Q: The target is a putative o-spanin from Zobellviridae.

Target sequence: MNRKKVVSVLMCLLMITLSGCSTNYTTVSPPSEYTQKTLYPTQRPATYGECITVAIPDWKAALDSANADKQAIVDFYEGMK

Starting minibinder: QNHNDDLKKALIKYLKATWRKEKKINKQLEKEVKKFKPGSGEALKMLKKIDKQIDKINKKLIKKVQ

Backbone model:
């Protein structure tokens, strides 16, 4: 059940926007932290093969997850009245 | 009702800011890929496809909120 998560994210977004959203949304955005962690543990991708088989697929998976969350938030907003 | 306009603006701001960040990260990955193999097509093709998907999905979400 994602309803409590969706409502919580929406309330955080409202508070972040009122307070100065551009800085704070970065820490809430999972794709950048996930992608940077993947690159940092391999320091810089050691090989071109690691870019293709690990770094890029991990980035795509992080984007897919973030996009699913964004879709759920948007759908919840649209369903409100 | 009063909250709808504020929440809408906050959601659009969040989607746009996130969209910009996603594009920046994808561009950084393109730069990293170029360091390993000049002229490589496959990794850059994957990243350019992801770049198009980033634009397509975020545009759709923002339009739906409006």
């Amino acid at each position: 059940m994602n309803r409590k998560k969706v409502v919580s994210v929406l309330m955080c977004l409202l508070m972040i926007t009122l307070s100065g959203c551009s800085t704070n949304y970065t820490t809430v955005s999972p794709p950048s932290e996930y992608t940077q962690k993947t690159l940092y543990p391999t320091q810089r991708p050691a090989t071109y093969g690691e870019c293709i088989t690990v770094a890029i697929p991990d980035w795509k998976a992080a984007l897919d997850s973030a996009n699913a969350d964004k879709q759920a938030i948007v759908d919840f907003y649209e369903g409100m009245k | 009702q009063n909250h709808n306009d504020d929440l809408k603006k906050a959601l659009i701001k969040y989607l746009k800011a996130t969209w910009r960040k996603e594009k920046k990260i994808n561009k950084q990955l393109e730069k990293e890929v170029k360091k390993f193999k000049p002229g490589s097509g496959e990794a850059l093709k994957m990243l350019k496809k992801i770049d198009k998907q980033i634009d397509k999905i975020n545009k759709k979400l923002i339009k739906k909120v409006q």

A: Nothing here is measured in a lab; the structures and the effect of each change are computed predictions.

Q: What does A10V, in the binder's first helix, do in round one?

A: Predicted binding is unchanged. Alanine touches target T17, while valine lies against target L13 and I16 instead, with no evident benefit. The starting design remains the current lead.

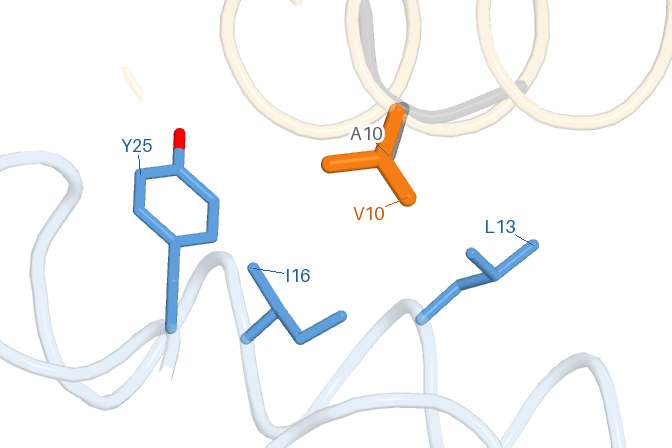
A10V near target L13, I16 and Y25, with the old binder overlaid on the new pose, the old side chain gray, the new orange and target residues blue. In every panel, a dashed line is a polar contact in that particular model; the discussion ignores those that don't recur across predictions.

Q: And G41A, in the second helix?

A: It comes out level, so the lead stays. Glycine only grazes target Y48, and the added methyl group finds no lasting contact.

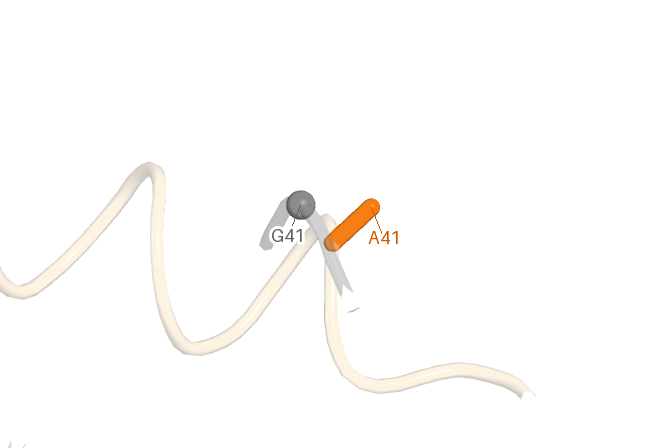
G41A, with no target residue near enough to draw.

Q: What about L11V?

A: The prediction is unchanged, and leucine stays. The shorter valine gives up target L13 but still rests on target Y77.

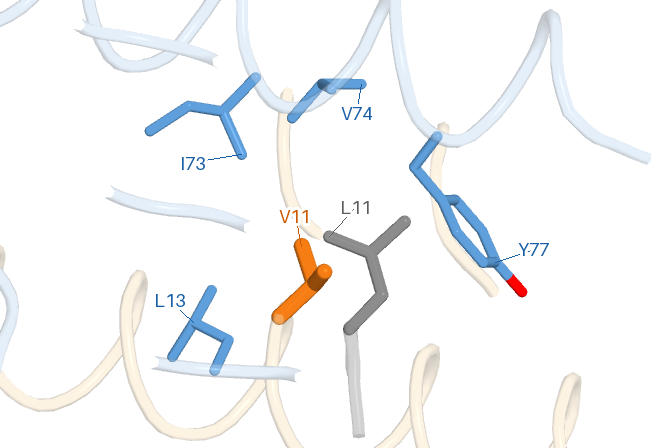
L11V among target L13, I73, V74 and Y77.

Q: How does E22K+K37R+E42K+I50F fare?

A: Predicted binding is sharply reduced. E22K replaces a salt bridge to target K70 with a like charge, a plausible cause. Binder position 37 also loses target Y48, and position 42 loses target I52, although F50 spreads across more of the target helix. With four changes together, the blame cannot be assigned to one.

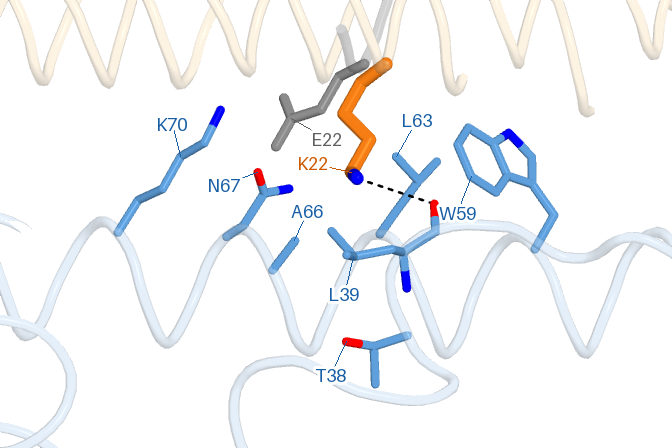
E22K beside target W59, L63, N67 and K70.

Q: What happens with L7V+I25L+L29V+L47W?

A: It comes out behind. Binder V7 no longer reaches target M80. The new W47 touches target W59, but that ring loses its hydrogen bond from binder N26, its contact with binder I50 and most of its contact with position 25. The fit around it may be disturbed, even though all four positions stay hydrophobic.

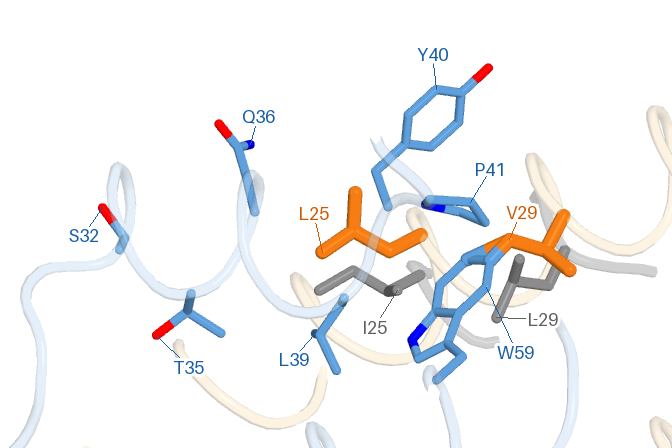
I25L and L29V near target L39, Y40, P41 and W59.

Q: And E22I alone?

A: Predicted binding is reduced. Isoleucine still lies against target W59 and L63 but cannot form the salt bridge to target K70. Together with the round containing E22K, this suggests that the negative charge matters here. Glutamate stays.

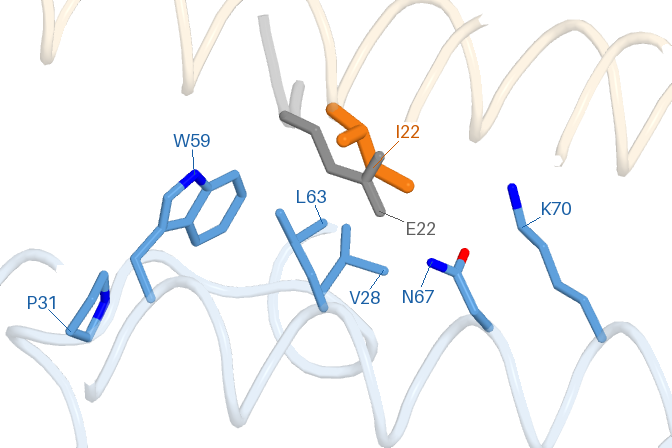
E22I beside target W59, L63, N67 and K70.

Q: What does L11I do?

A: It ties with the current lead, still the starting design, and is not kept. Isoleucine trades target L13 for I73 while holding target Y77, as leucine and valine both do.

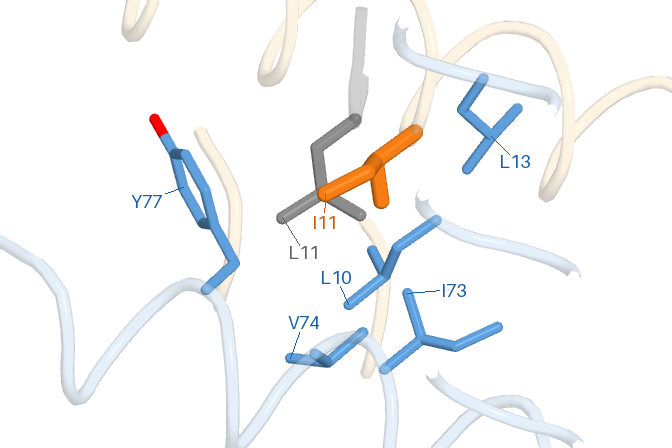
L11I among target L13, I73, V74 and Y77.

Q: How about E32D, in the first helix?

A: Predicted binding is improved. Glutamate has no stable partner, whereas aspartate forms a salt bridge with target R44 and sits against target P45. The shorter side chain seems to place the same charge better. Elsewhere, binder T18 and E22 gain hydrogen bonds to target K70 and Y40, respectively. This becomes the current lead.

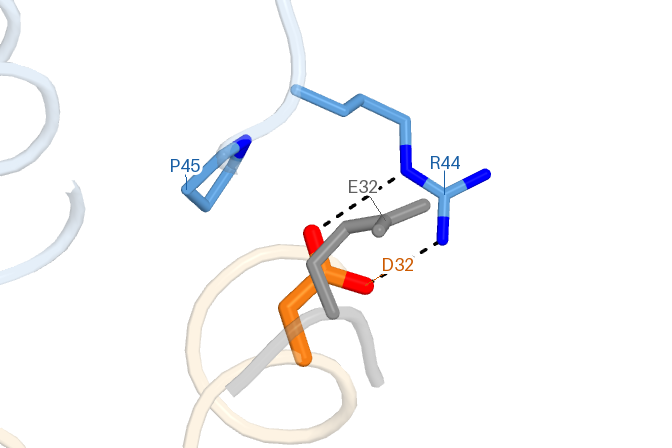
E32D beside target R44 and P45.

Q: What comes of adding L11I+T18D+K21I+V33A?

A: It comes out ahead, and all four changes join the current lead. Where threonine makes a hydrogen bond to target K70, D18 makes a salt bridge, and it also hydrogen bonds to target Y40. Binder I21 puts a hydrophobic surface against that tyrosine, where lysine has no steady contact. Binder A33 mostly withdraws from target C51, and I11 reaches target I73. Positions 18 and 21 are the likeliest explanation, but neither is tested alone.

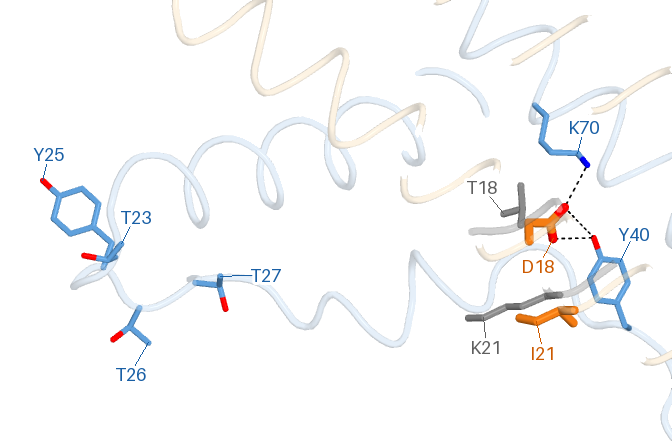
T18D and K21I with nearby target residues, including Y40 and K70.

Q: What does I57E do in the second helix?

A: Predicted binding is unchanged, so isoleucine stays. Either side chain lies against target N67, a polar neighbor that apparently accepts both.

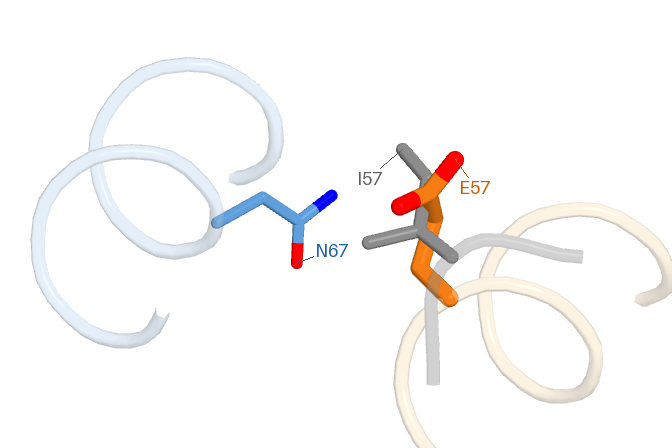
I57E beside target N67.

Q: And N4F+I25E+D32Y+A43V?

A: That falls far behind in the prediction, and the binder shifts on the target. Its Y32 keeps target P45 but loses the salt bridge to target R44. Binder E25 puts a charge beside target W59 and leaves target Y40, which also loses its hydrogen bonds from binder D18 and E22. The bulkier V43 adds target C51 and I56, and binder F4 reaches target M80, yet these gains do not compensate. No single cause is isolated.

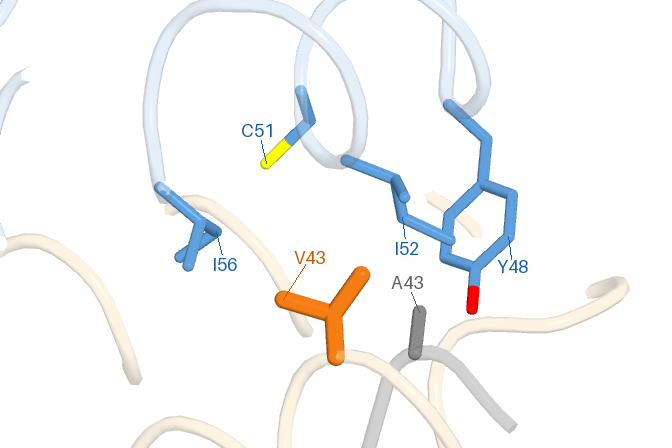
A43V among target Y48, C51, I52 and I56.

Q: How does L15F compare with the current lead?

A: They come out even, and leucine stays. The ring extends the contact from target K70 to I73 and V74, but binder Y14, S40 and K64 each lose some packing, which may offset it.

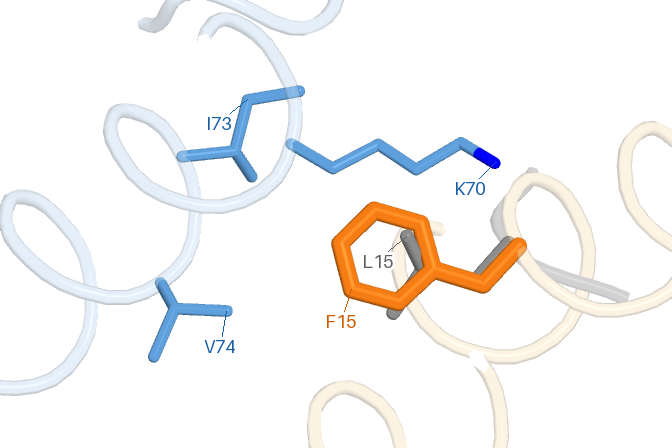
L15F beside target K70, I73 and V74.

Q: What about V65M, near the binder's C-terminus?

A: The prediction holds steady, as does the lead. Methionine covers the same target residues as valine, V74 and Y77, so its length appears to add nothing.

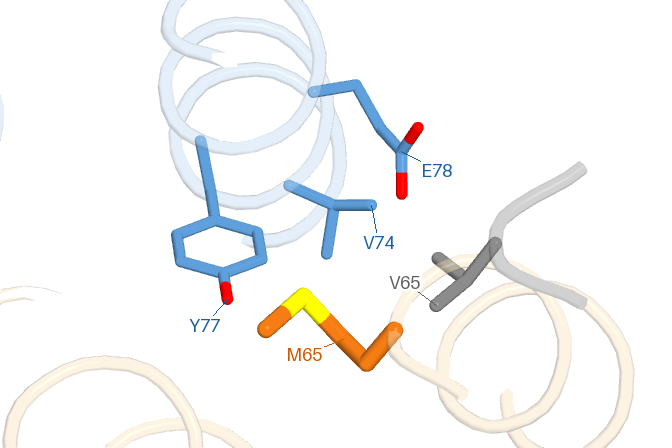
V65M near target V74, Y77 and E78.

Q: And A10L?

A: Predicted binding is unchanged. Leucine reaches target L13, where the lead's alanine has no steady contact. As with valine, touching this part of the target brings no clear gain, and alanine stays.

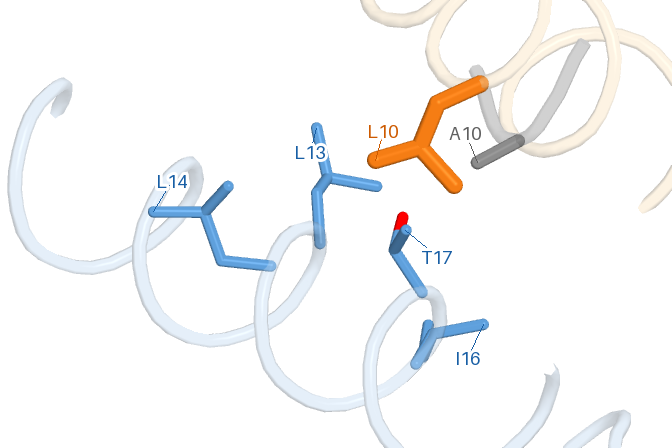
A10L near target L13, L14, I16 and T17.

Q: What is the effect of L15A+K35E+E42R+N58A?

A: Predicted binding is reduced, so none is kept. Target K70 loses both the packing of binder L15 and the hydrogen bond from binder N58, and binder R42 only brushes target I52. K35E removes a like charge near target R44, which ought to be favorable, but any benefit seems outweighed. Trimming the partners of target K70 is a plausible cause, though not an isolated one.

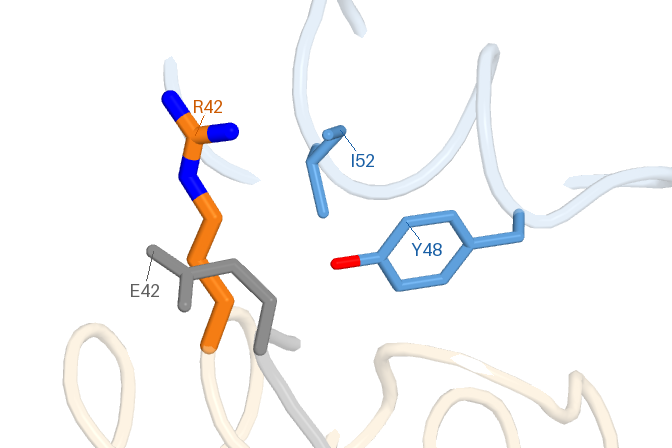
E42R near target Y48 and I52.

Q: How does I11V+D32Y+A33V+E42A do?

A: It comes out behind. Tyrosine leans on target R44 without the salt bridge, and binder V11 loses target Y77. Binder V33 regains target C51, while A42 trades packing on target I52 for a backbone hydrogen bond to target Y48. Both rounds containing D32Y lose ground, which fits a role for the aspartate, although each includes other changes.

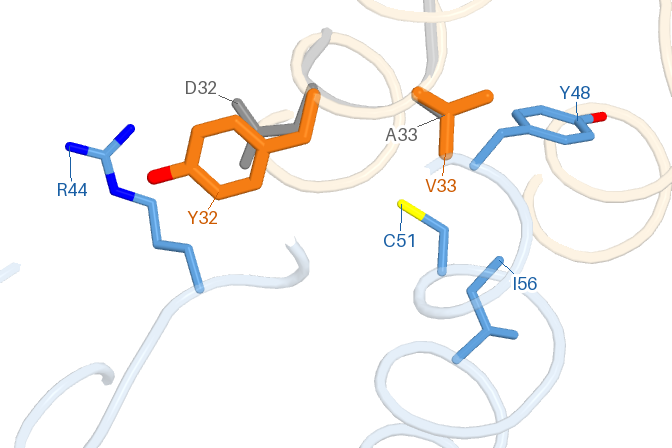
D32Y and A33V near target R44, Y48, C51 and I56, with the old binder overlaid on the new pose.

Q: Which design is best overall?

A: The lead from round nine, carrying L11I+T18D+K21I+E32D+V33A. Its predicted binding is improved over the start, and its interface is modelled with confidence.

Final sequence: QNHNDDLKKAIIKYLKADWRIEKKINKQLEKDAKKFKPGSGEALKMLKKIDKQIDKINKKLIKKVQ

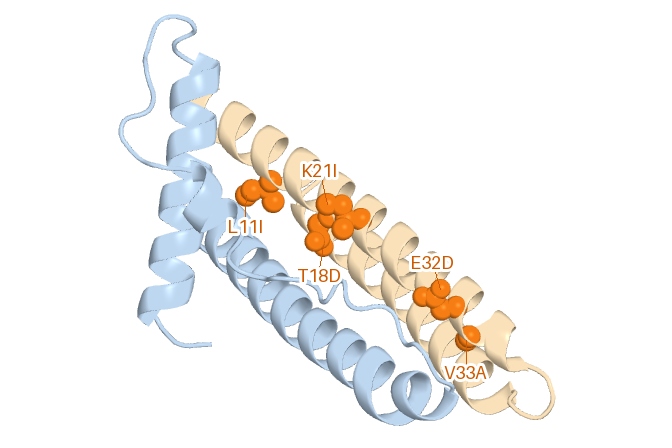
The whole final complex, with the target pale blue, the binder pale orange and side chains that differ from the start as orange spheres.

Q: What does this target want from a binder?

A: The predictions favor acidic side chains facing its basic ones: aspartate at binder position 32 for target R44, and glutamate at 22 and aspartate at 18 for target K70. Single changes support 32 and 22. The case for binder D18, like that for I21 against target Y40, rests on a group of changes.

They also favor keeping the surrounding packing. Binder I25, L29 and I50 enclose target W59, with a hydrogen bond from binder N26, while binder L15 and N58 flank target K70. Binder F36 and A43 meet target Y48 at one end, and aliphatic residues at binder positions 7, 11 and 65 meet target Y77 at the other.

Extra bulk at binder positions 10, 15 or 65 brings no predicted gain. The clearest thing to avoid is losing the acid at 22. Grouped changes also caution against tyrosine at 32, a charge at 25, alanines at 15 and 58, and reshaping the cluster around target W59.